Designing a minibinder against a plasmid antidote protein

The target, the plasmid maintenance system antidote protein of Syntrophus aciditrophicus: MNQEVDMKDQSLTLTSPGKILYEKYMLPNGLSVSDLARNIDVSPEKINGIIDDRRAISADIALRLGEFFDVSPRMWLELQLDYSITKCSLNSPELSPASMEAVA

The starting design, a 91-residue minibinder: MSKEEIEKYKEKYVDYLLKKEDLTNDEVDILEKYAYALGLVDEPEFIKKVIKKIKKRIKELEKEVKKGDKEAKEYYEDYKSALDMLKELLQ

Co-folded model of the target and the binder:
């Protein structure tokens, strides 16, 4: 796969962690919200909040998702981190990559 | 941006947040996630700084929880859990 197709991974992310959870993990495995909530022992409301981008993935939920889907919890934490930084930087232009002279 | 450029930007952003006095929930959330994702090994001073910020935020949220703010209660509970998990990284 060309790195160009993964361009969203090269930028500060535009895709919420909840969308990734739903589209890349739940749908392919045929998991409903109630199925996932039951399997990782959290309320369905927390899962819905994450999917609907109303709630961040907490560290606790990242660990539970990592265990259930057999992926590193770090993946969920980094997805959430990148998304959160993107949101905050859009509200504070002085903190953008260009403004902080981060290597862009 | 390259992966290396993105990581350097995240480091600068987190350093800025560590120096900032009053953090929003979103900003504390960034510090928490960074501490877990990137500061796991050989960075106990960074984790201690993040713990300090989370403890401060918890204290502020207690006031809002007493007023009956349901959103504040959710953040309070999440940050209490995050605090416990970060302390385990220091052990």
């Amino acid at each position: 796969m060309n790195q160009e197709v993964d361009m969203k991974d090269q930028s500060l992310t535009l895709t919420s962690p909840g969308k990734i959870l739903y589209e890349k993990y739940m749908l392919p495995n045929g998991l409903s919200v109630s199925d996932l909530a039951r399997n990782i022992d959290v309320s369905p409301e927390k899962i819905n909040g994450i999917i609907d981008d109303r709630r961040a993935i907490s560290a606790d939920i990242a660990l539970r998702l990592g265990e259930f889907f057999d992926v590193s919890p770090r993946m969920w934490l980094e997805l959430q981190l990148d998304y959160s930084i993107t949101k905050c930087s859009l509200n504070s232009p002085e903190l953008s990559p260009a403004s902080m002279e981060a290597v862009a | 941006m390259s992966k290396e450029e993105i990581e350097k930007y995240k480091e600068k952003y987190v350093d800025y947040l560590l120096k900032k006095e009053d953090l929003t929930n979103d900003e504390v959330d960034i510090l928490e996630k960074y501490a877990y994702a990137l500061g796991l090994v050989d960075e106990p001073e960074f984790i201690k700084k993040v713990i300090k910020k989370i403890k401060k935020r918890i204290k502020e949220l207690e006031k809002e929880v007493k007023k009956g703010d349901k959103e504040a209660k959710e953040y309070y509970e999440d940050y209490k859990s995050a605090l416990d998990m970060l302390k385990e990284l220091l052990q």

The site was mostly helical. Binder helix 1 lay against target Ile85 and the stretch from Leu95 to Glu101, helix 2 covered the target surface from Arg74 to Cys88, and helix 4 faced target Lys46, Arg55, Ala59 and Asp60. Every structure and every effect on binding described here came from computation rather than experiment. Each mutant was built from, and compared with, the best design so far, called the current lead.

1. With tyrosine 13 changed to isoleucine, recognition of the target was predicted to improve. The helix 1 tyrosine had rested against target Ile85 and Leu95. Isoleucine kept Leu95 and exchanged Ile85 for Met100, while binder Ala37 gained contact with target Glu78. A compact aliphatic group may have suited the leucine and methionine better than a phenol ring. This mutant became the current lead.

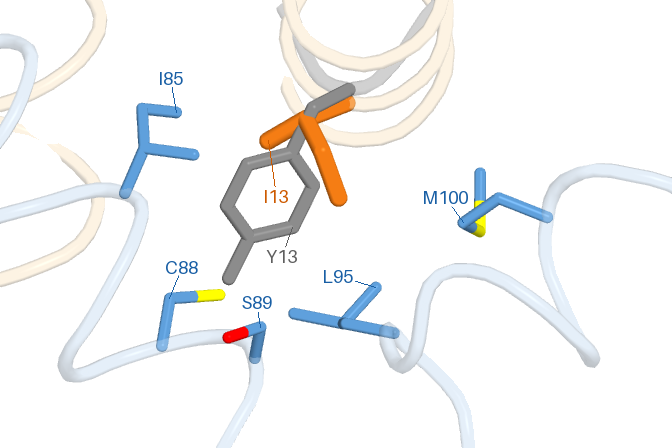
Tyrosine 13 to isoleucine, with the old side chain gray, the new one orange, and target Ile85, Cys88, Ser89, Leu95 and Met100 blue. Only one of the repeated predictions is pictured each time, with dashes for its possible hydrogen bonds; some don't hold up in repeat predictions, and the text doesn't count them.

2. For the serine 81 to lysine mutant, predicted binding stayed about the same. In helix 4, serine had only grazed target Asp60. Lysine formed a salt bridge with it but also approached the positive target Arg64, so attraction and repulsion may have cancelled. Elsewhere, binder Glu32 gained a hydrogen bond to the target Ala59 backbone, and binder Ile30 lost target Cys88. Serine stayed.

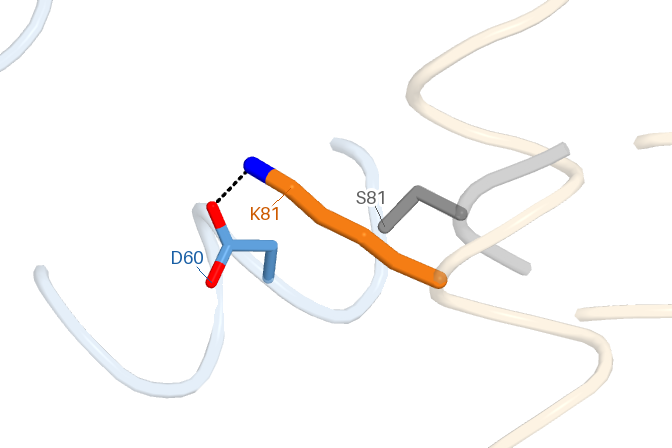
Serine 81 to lysine, beside target Asp60.

3. Aspartate 78 to glutamine was evaluated, and this mutant was computed to bind more weakly than the current lead. The helix 4 aspartate had formed salt bridges with target Lys46 and Arg55. Neutral glutamine preserved only the contact with target Ser58, and a new salt bridge between binder Lys12 and target Glu101 apparently could not compensate. The substitution was dropped.

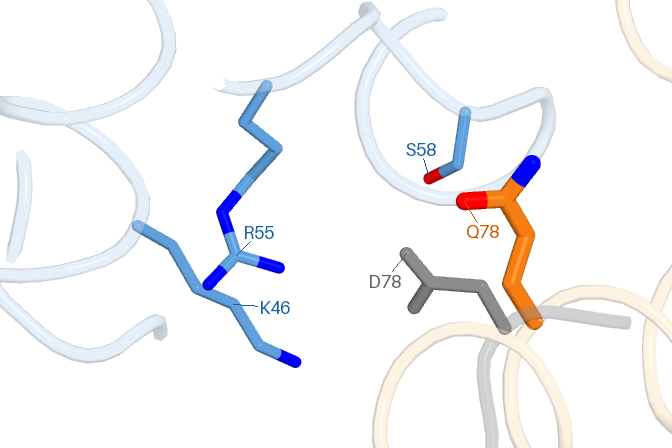
Aspartate 78 to glutamine, with target Lys46, Arg55 and Ser58.

4. The prediction was that isoleucine 30 to leucine weakened binding. This helix 2 position kept target Ser84 and Ile85 but traded Cys88 for Leu81. Binder Asp29 and Tyr75 picked up target Ala56 and Arg55 respectively, while binder Tyr9 lost target Leu12. These exchanges did not clearly explain the result, though the isomers' different branching may have affected the fit. Isoleucine was retained.

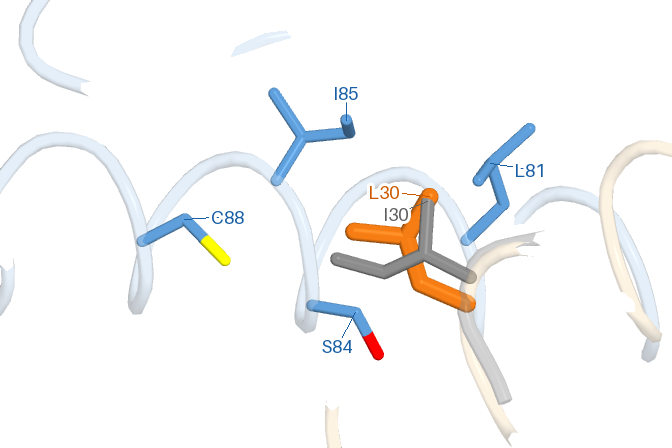
Isoleucine 30 to leucine, with target Leu81, Ser84, Ile85 and Cys88.

5. With tyrosine 9 changed to lysine, recognition was expected to deteriorate. From helix 1, tyrosine had touched target Leu12, Ile85, Ser89, Ser96, Pro97 and Met100 and hydrogen-bonded to the backbone of Leu95. Lysine reached only Pro97. A thin, charged chain probably could not cover the surface that the ring had, and the lead kept its tyrosine.

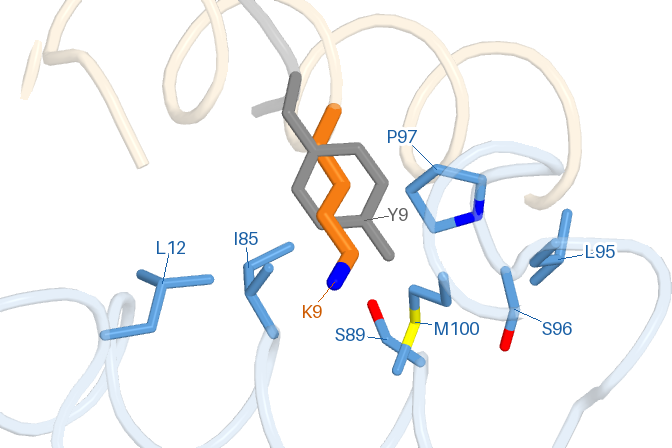
Tyrosine 9 to lysine, among target Leu12, Ile85, Ser89, Leu95, Ser96, Pro97 and Met100.

6. For the alanine 37 to phenylalanine mutant, modelled binding declined. This helix 2 alanine had sat against target Leu77 and Glu78, its backbone hydrogen-bonded to target Arg74. Phenylalanine touched Arg74 and Glu78 but lost both the hydrogen bond and Leu77, suggesting that its bulk prevented a close approach. Alanine stayed.

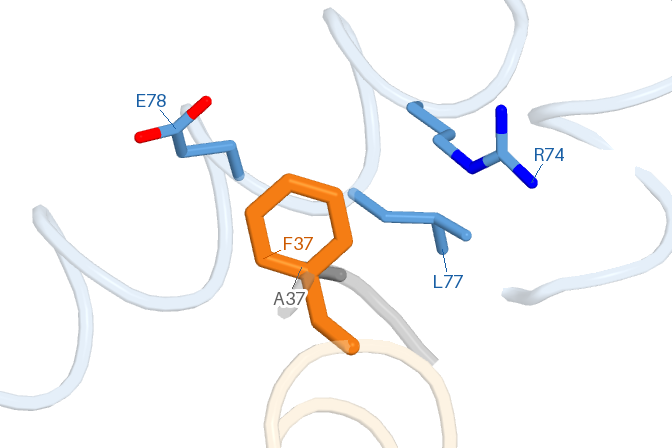
Alanine 37 to phenylalanine, with target Arg74, Leu77 and Glu78.

7. Aspartate 78 to histidine was assessed, and its predicted binding was weaker than the current lead's. Like glutamine, histidine remained against target Ser58 without the salt bridges to target Lys46 and Arg55. Histidine is mostly uncharged at neutral pH, so both results pointed to a need for negative charge here. It was not kept.

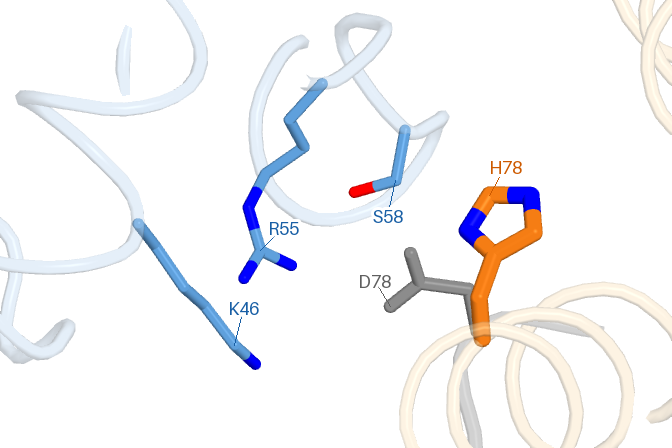
Aspartate 78 to histidine, with target Lys46, Arg55 and Ser58.

8. The calculation suggested that tyrosine 9 to isoleucine weakened binding. Isoleucine, like lysine, held on to target Pro97 alone and lost the hydrogen bond to the target Leu95 backbone. Hydrophobicity therefore seemed insufficient without the ring's reach or its hydroxyl, contributions that these mutants did not separate. Tyrosine again remained.

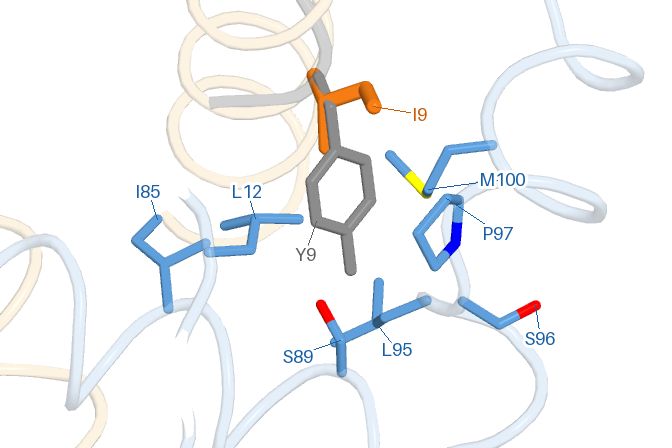
Tyrosine 9 to isoleucine, among target Leu12, Ile85, Ser89, Leu95, Ser96, Pro97 and Met100.

9. With methionine 1 changed to glutamate, recognition was predicted to continue essentially unaltered. Methionine, in the binder's N-terminal loop, had leaned on target Pro97, whereas glutamate found no lasting partner. That peripheral contact apparently contributed little, and the lead was left as it was.

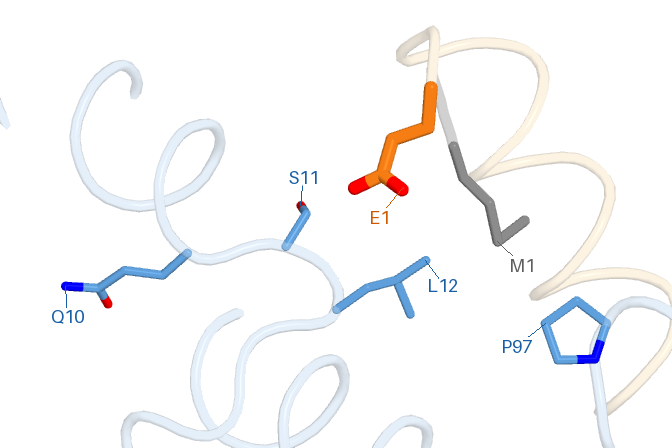
Methionine 1 to glutamate, with target Gln10, Ser11, Leu12 and Pro97.

10. For the methionine 1 to tyrosine mutant, computed binding deteriorated. Tyrosine still touched target Pro97, but binder Tyr9 lost target Leu12. Since glutamate had given up Pro97 without evident cost, the ring may have disturbed its surroundings, although the contacts left the cause uncertain. Methionine was retained.

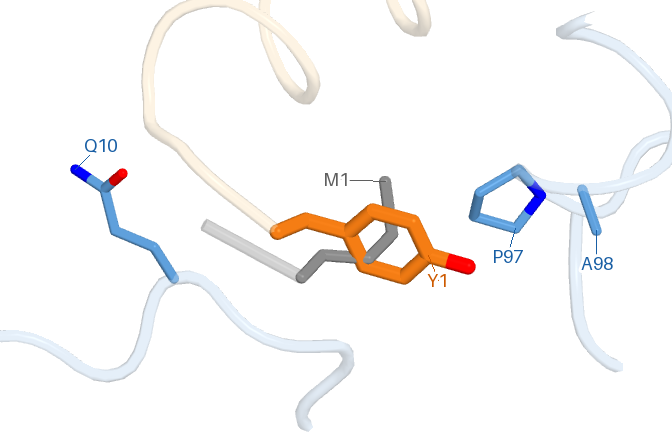
Methionine 1 to tyrosine, with target Gln10, Pro97 and Ala98.

11. Aspartate 29 to asparagine was evaluated, and the mutant was expected to bind about as strongly as the current lead. The helix 2 aspartate had hydrogen-bonded to target Ser84, while asparagine merely brushed target Ala56. Neither the charge nor that bond seemed essential, perhaps because water can satisfy such groups equally well. The substitution was not adopted.

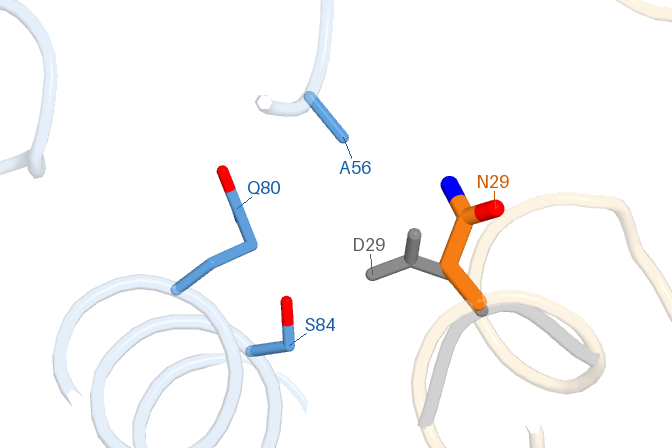
Aspartate 29 to asparagine, with target Ala56, Gln80 and Ser84.

12. The prediction was that lysine 10 to tyrosine strengthened binding. In helix 1, lysine had formed a salt bridge with target Asp82 and touched target Ile85. Tyrosine hydrogen-bonded to Asp82 instead and lay across target Leu81, Asp82 and Ile85, probably covering more nonpolar surface while keeping a polar partner. Binder Glu32 also gained a hydrogen bond to the target Ala59 backbone, and binder Tyr9 lost target Leu12. Tyr10 joined Ile13 in the current lead.

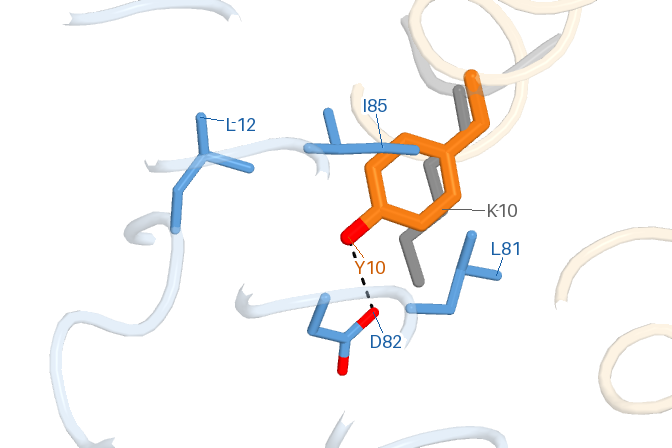
Lysine 10 to tyrosine, with target Leu12, Leu81, Asp82 and Ile85.

13. When aspartate 78 to glutamine was made in this new lead, recognition was predicted to deteriorate. Once more the salt bridges to target Lys46 and Arg55 vanished while contact with Ser58 survived, and binder Glu32 lost its bond to target Ala59. The apparent preference for an acid thus held after the change in helix 1, and aspartate stayed.

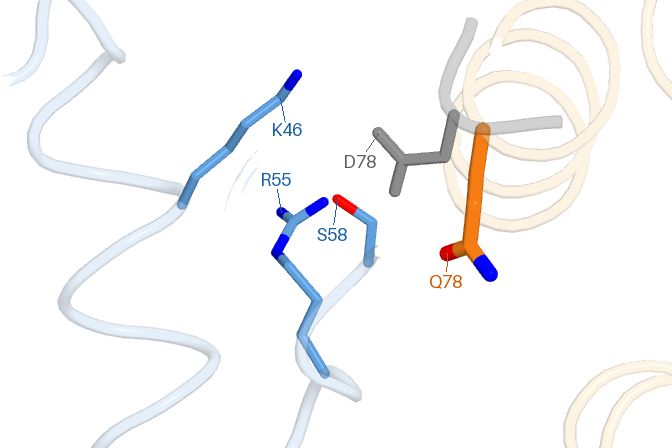
Aspartate 78 to glutamine, beside target Lys46, Arg55 and Ser58.

14. For the lysine 12 to isoleucine mutant, modelled binding fell sharply. This helix 1 lysine had hydrogen-bonded to the target backbone at Met100, Glu101 and Val103. Isoleucine, with no side-chain donor, simply rested against Met100. Binder Tyr9 gained packing with target Leu95 but lost Ile85, binder Ile13 lost target Met100, and binder Glu32 lost its bond to target Ala59. Lysine may have held the target's C-terminal stretch in place for its neighbours, and it was retained.

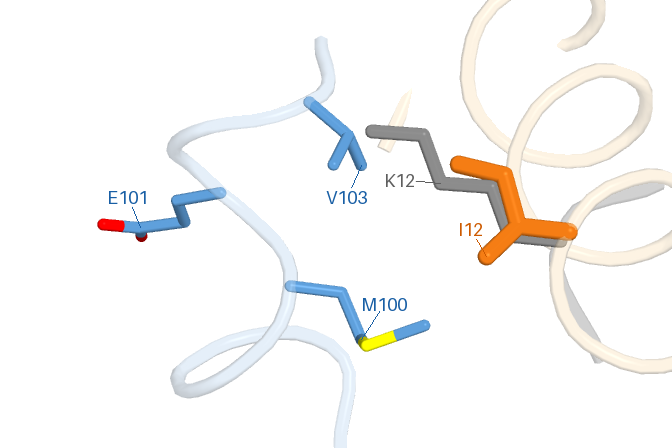
Lysine 12 to isoleucine, with target Met100, Glu101 and Val103.

15. Leucine 38 to asparagine was assessed, and its computed binding roughly matched the current lead's. The helix 2 leucine had contacted target Leu81, whereas asparagine only skimmed target Arg74 and Leu81. The bond from binder Glu32 to target Ala59 also disappeared, so neither interaction seemed important. The lead did not change.

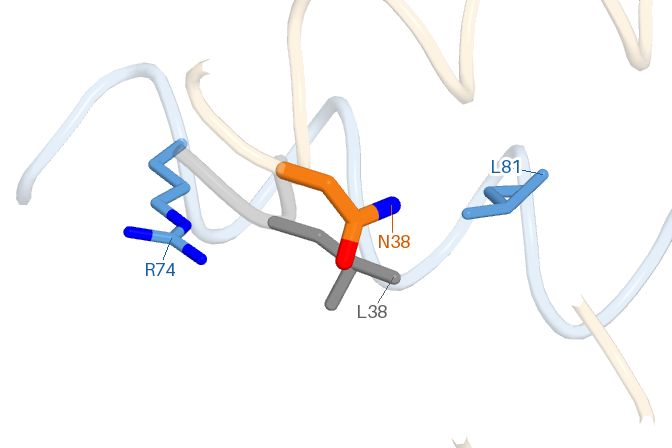
Leucine 38 to asparagine, with target Arg74 and Leu81.

16. The calculation suggested that tyrosine 34 to methionine greatly weakened binding. Both side chains touched target Leu81, but other helix 2 contacts gave way: binder Ala37 lost target Leu77, binder Leu38 lost target Leu81, and binder Glu32 lost its bond to target Ala59. The rigid ring may have helped seat the helix, a role its own contact would not reveal. Tyrosine stayed.

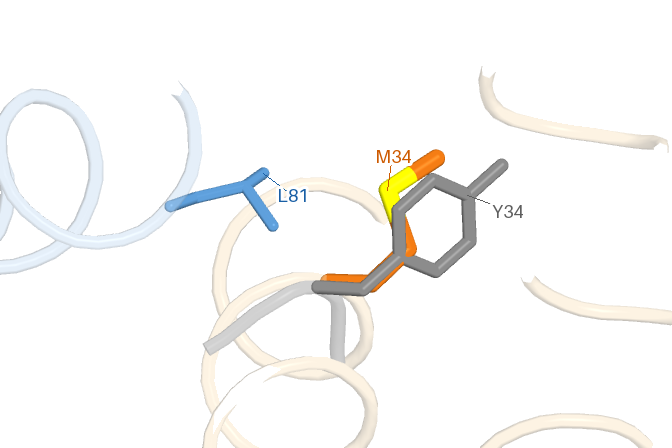
Tyrosine 34 to methionine, beside target Leu81.

17. With lysine 3 changed to threonine, recognition was expected to remain much the same. Neither residue, near the start of helix 1, made a persistent contact with the target, which probably explained the indifference. The substitution was not carried forward.

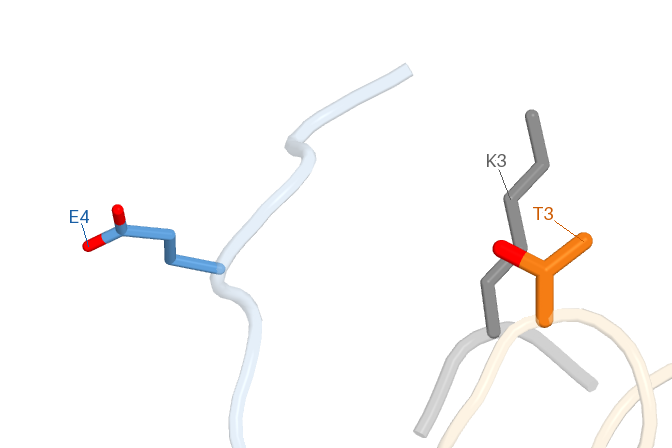
Lysine 3 to threonine, with target Glu4.

18. For the lysine 33 to isoleucine mutant, predicted binding improved greatly. The helix 2 lysine had lain among target Ser58, Leu77, Gln80 and Leu81 and hydrogen-bonded to the target Ile57 backbone. Isoleucine kept that packing without the bond, plausibly avoiding the cost of stripping water from a charge beside leucines. Binder Asp29 gained contact with target Ala56, and binder Tyr75 a hydrogen bond to target Arg55, while binder Glu32, Ala37 and Asp78 lost target Ala59, Glu78 and Ser58 respectively. This mutant became the current lead.

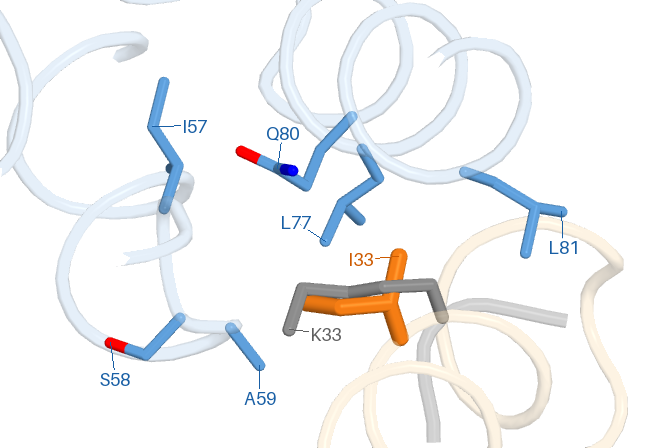
Lysine 33 to isoleucine, among target Ile57, Ser58, Ala59, Leu77, Gln80 and Leu81.

19. Tyrosine 75 to arginine was evaluated, and the mutant was modelled as binding more weakly than the current lead. The helix 4 tyrosine had lain against target Arg55 and hydrogen-bonded to it. Arginine lost both interactions and put a positive charge near Arg55, probably adding repulsion. The substitution was dropped.

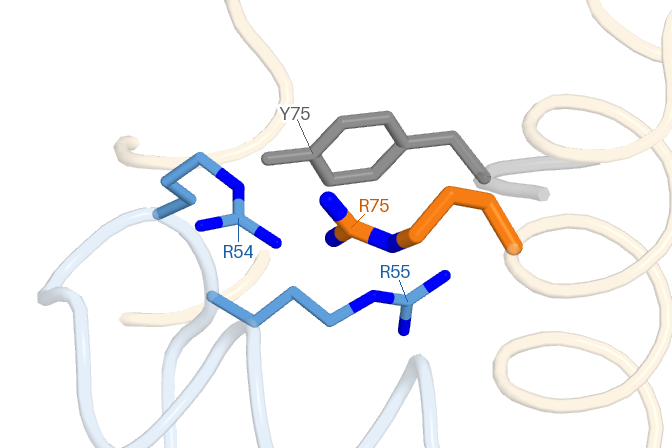
Tyrosine 75 to arginine, with target Arg54 and Arg55.

The best design overall combined tyrosine 13 to isoleucine, lysine 10 to tyrosine and lysine 33 to isoleucine. It was predicted to bind far better than the starting design, and its interface was modelled with confidence.

The final sequence: MSKEEIEKYYEKIVDYLLKKEDLTNDEVDILEIYAYALGLVDEPEFIKKVIKKIKKRIKELEKEVKKGDKEAKEYYEDYKSALDMLKELLQ

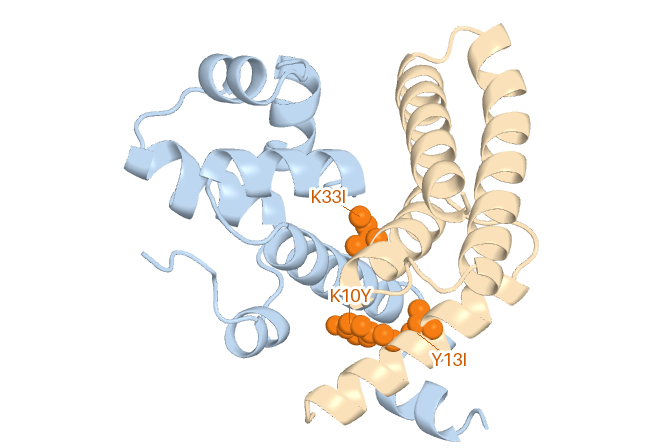
The whole final complex, with the target pale blue, the binder pale orange and the side chains that differ from the start as orange spheres.

Against this target, the predictions favored uncharged packing groups along its nonpolar surface at Leu77, Leu81, Ile85, Leu95 and Met100. In binder helix 2, that meant isoleucine at 30 and especially 33, tyrosine at 34 and a small alanine at 37. In helix 1, it meant isoleucine at 13 and tyrosines at 9 and 10, which both packed and hydrogen-bonded. Charged and polar residues were favored where they had suitable partners: binder Lys12 at the target's C-terminal backbone, binder Asp78 with target Lys46 and Arg55, and binder Tyr75 against that same arginine.

The predictions disfavored removing the ring at binder position 9 or 34, the donor at 12 or the acid at 78, as well as placing a bulky ring at 1 or 37, leucine at 30 or a positive charge at 75. Binder positions 3, 29, 38 and 81 tolerated the substitutions tried but gained nothing from them.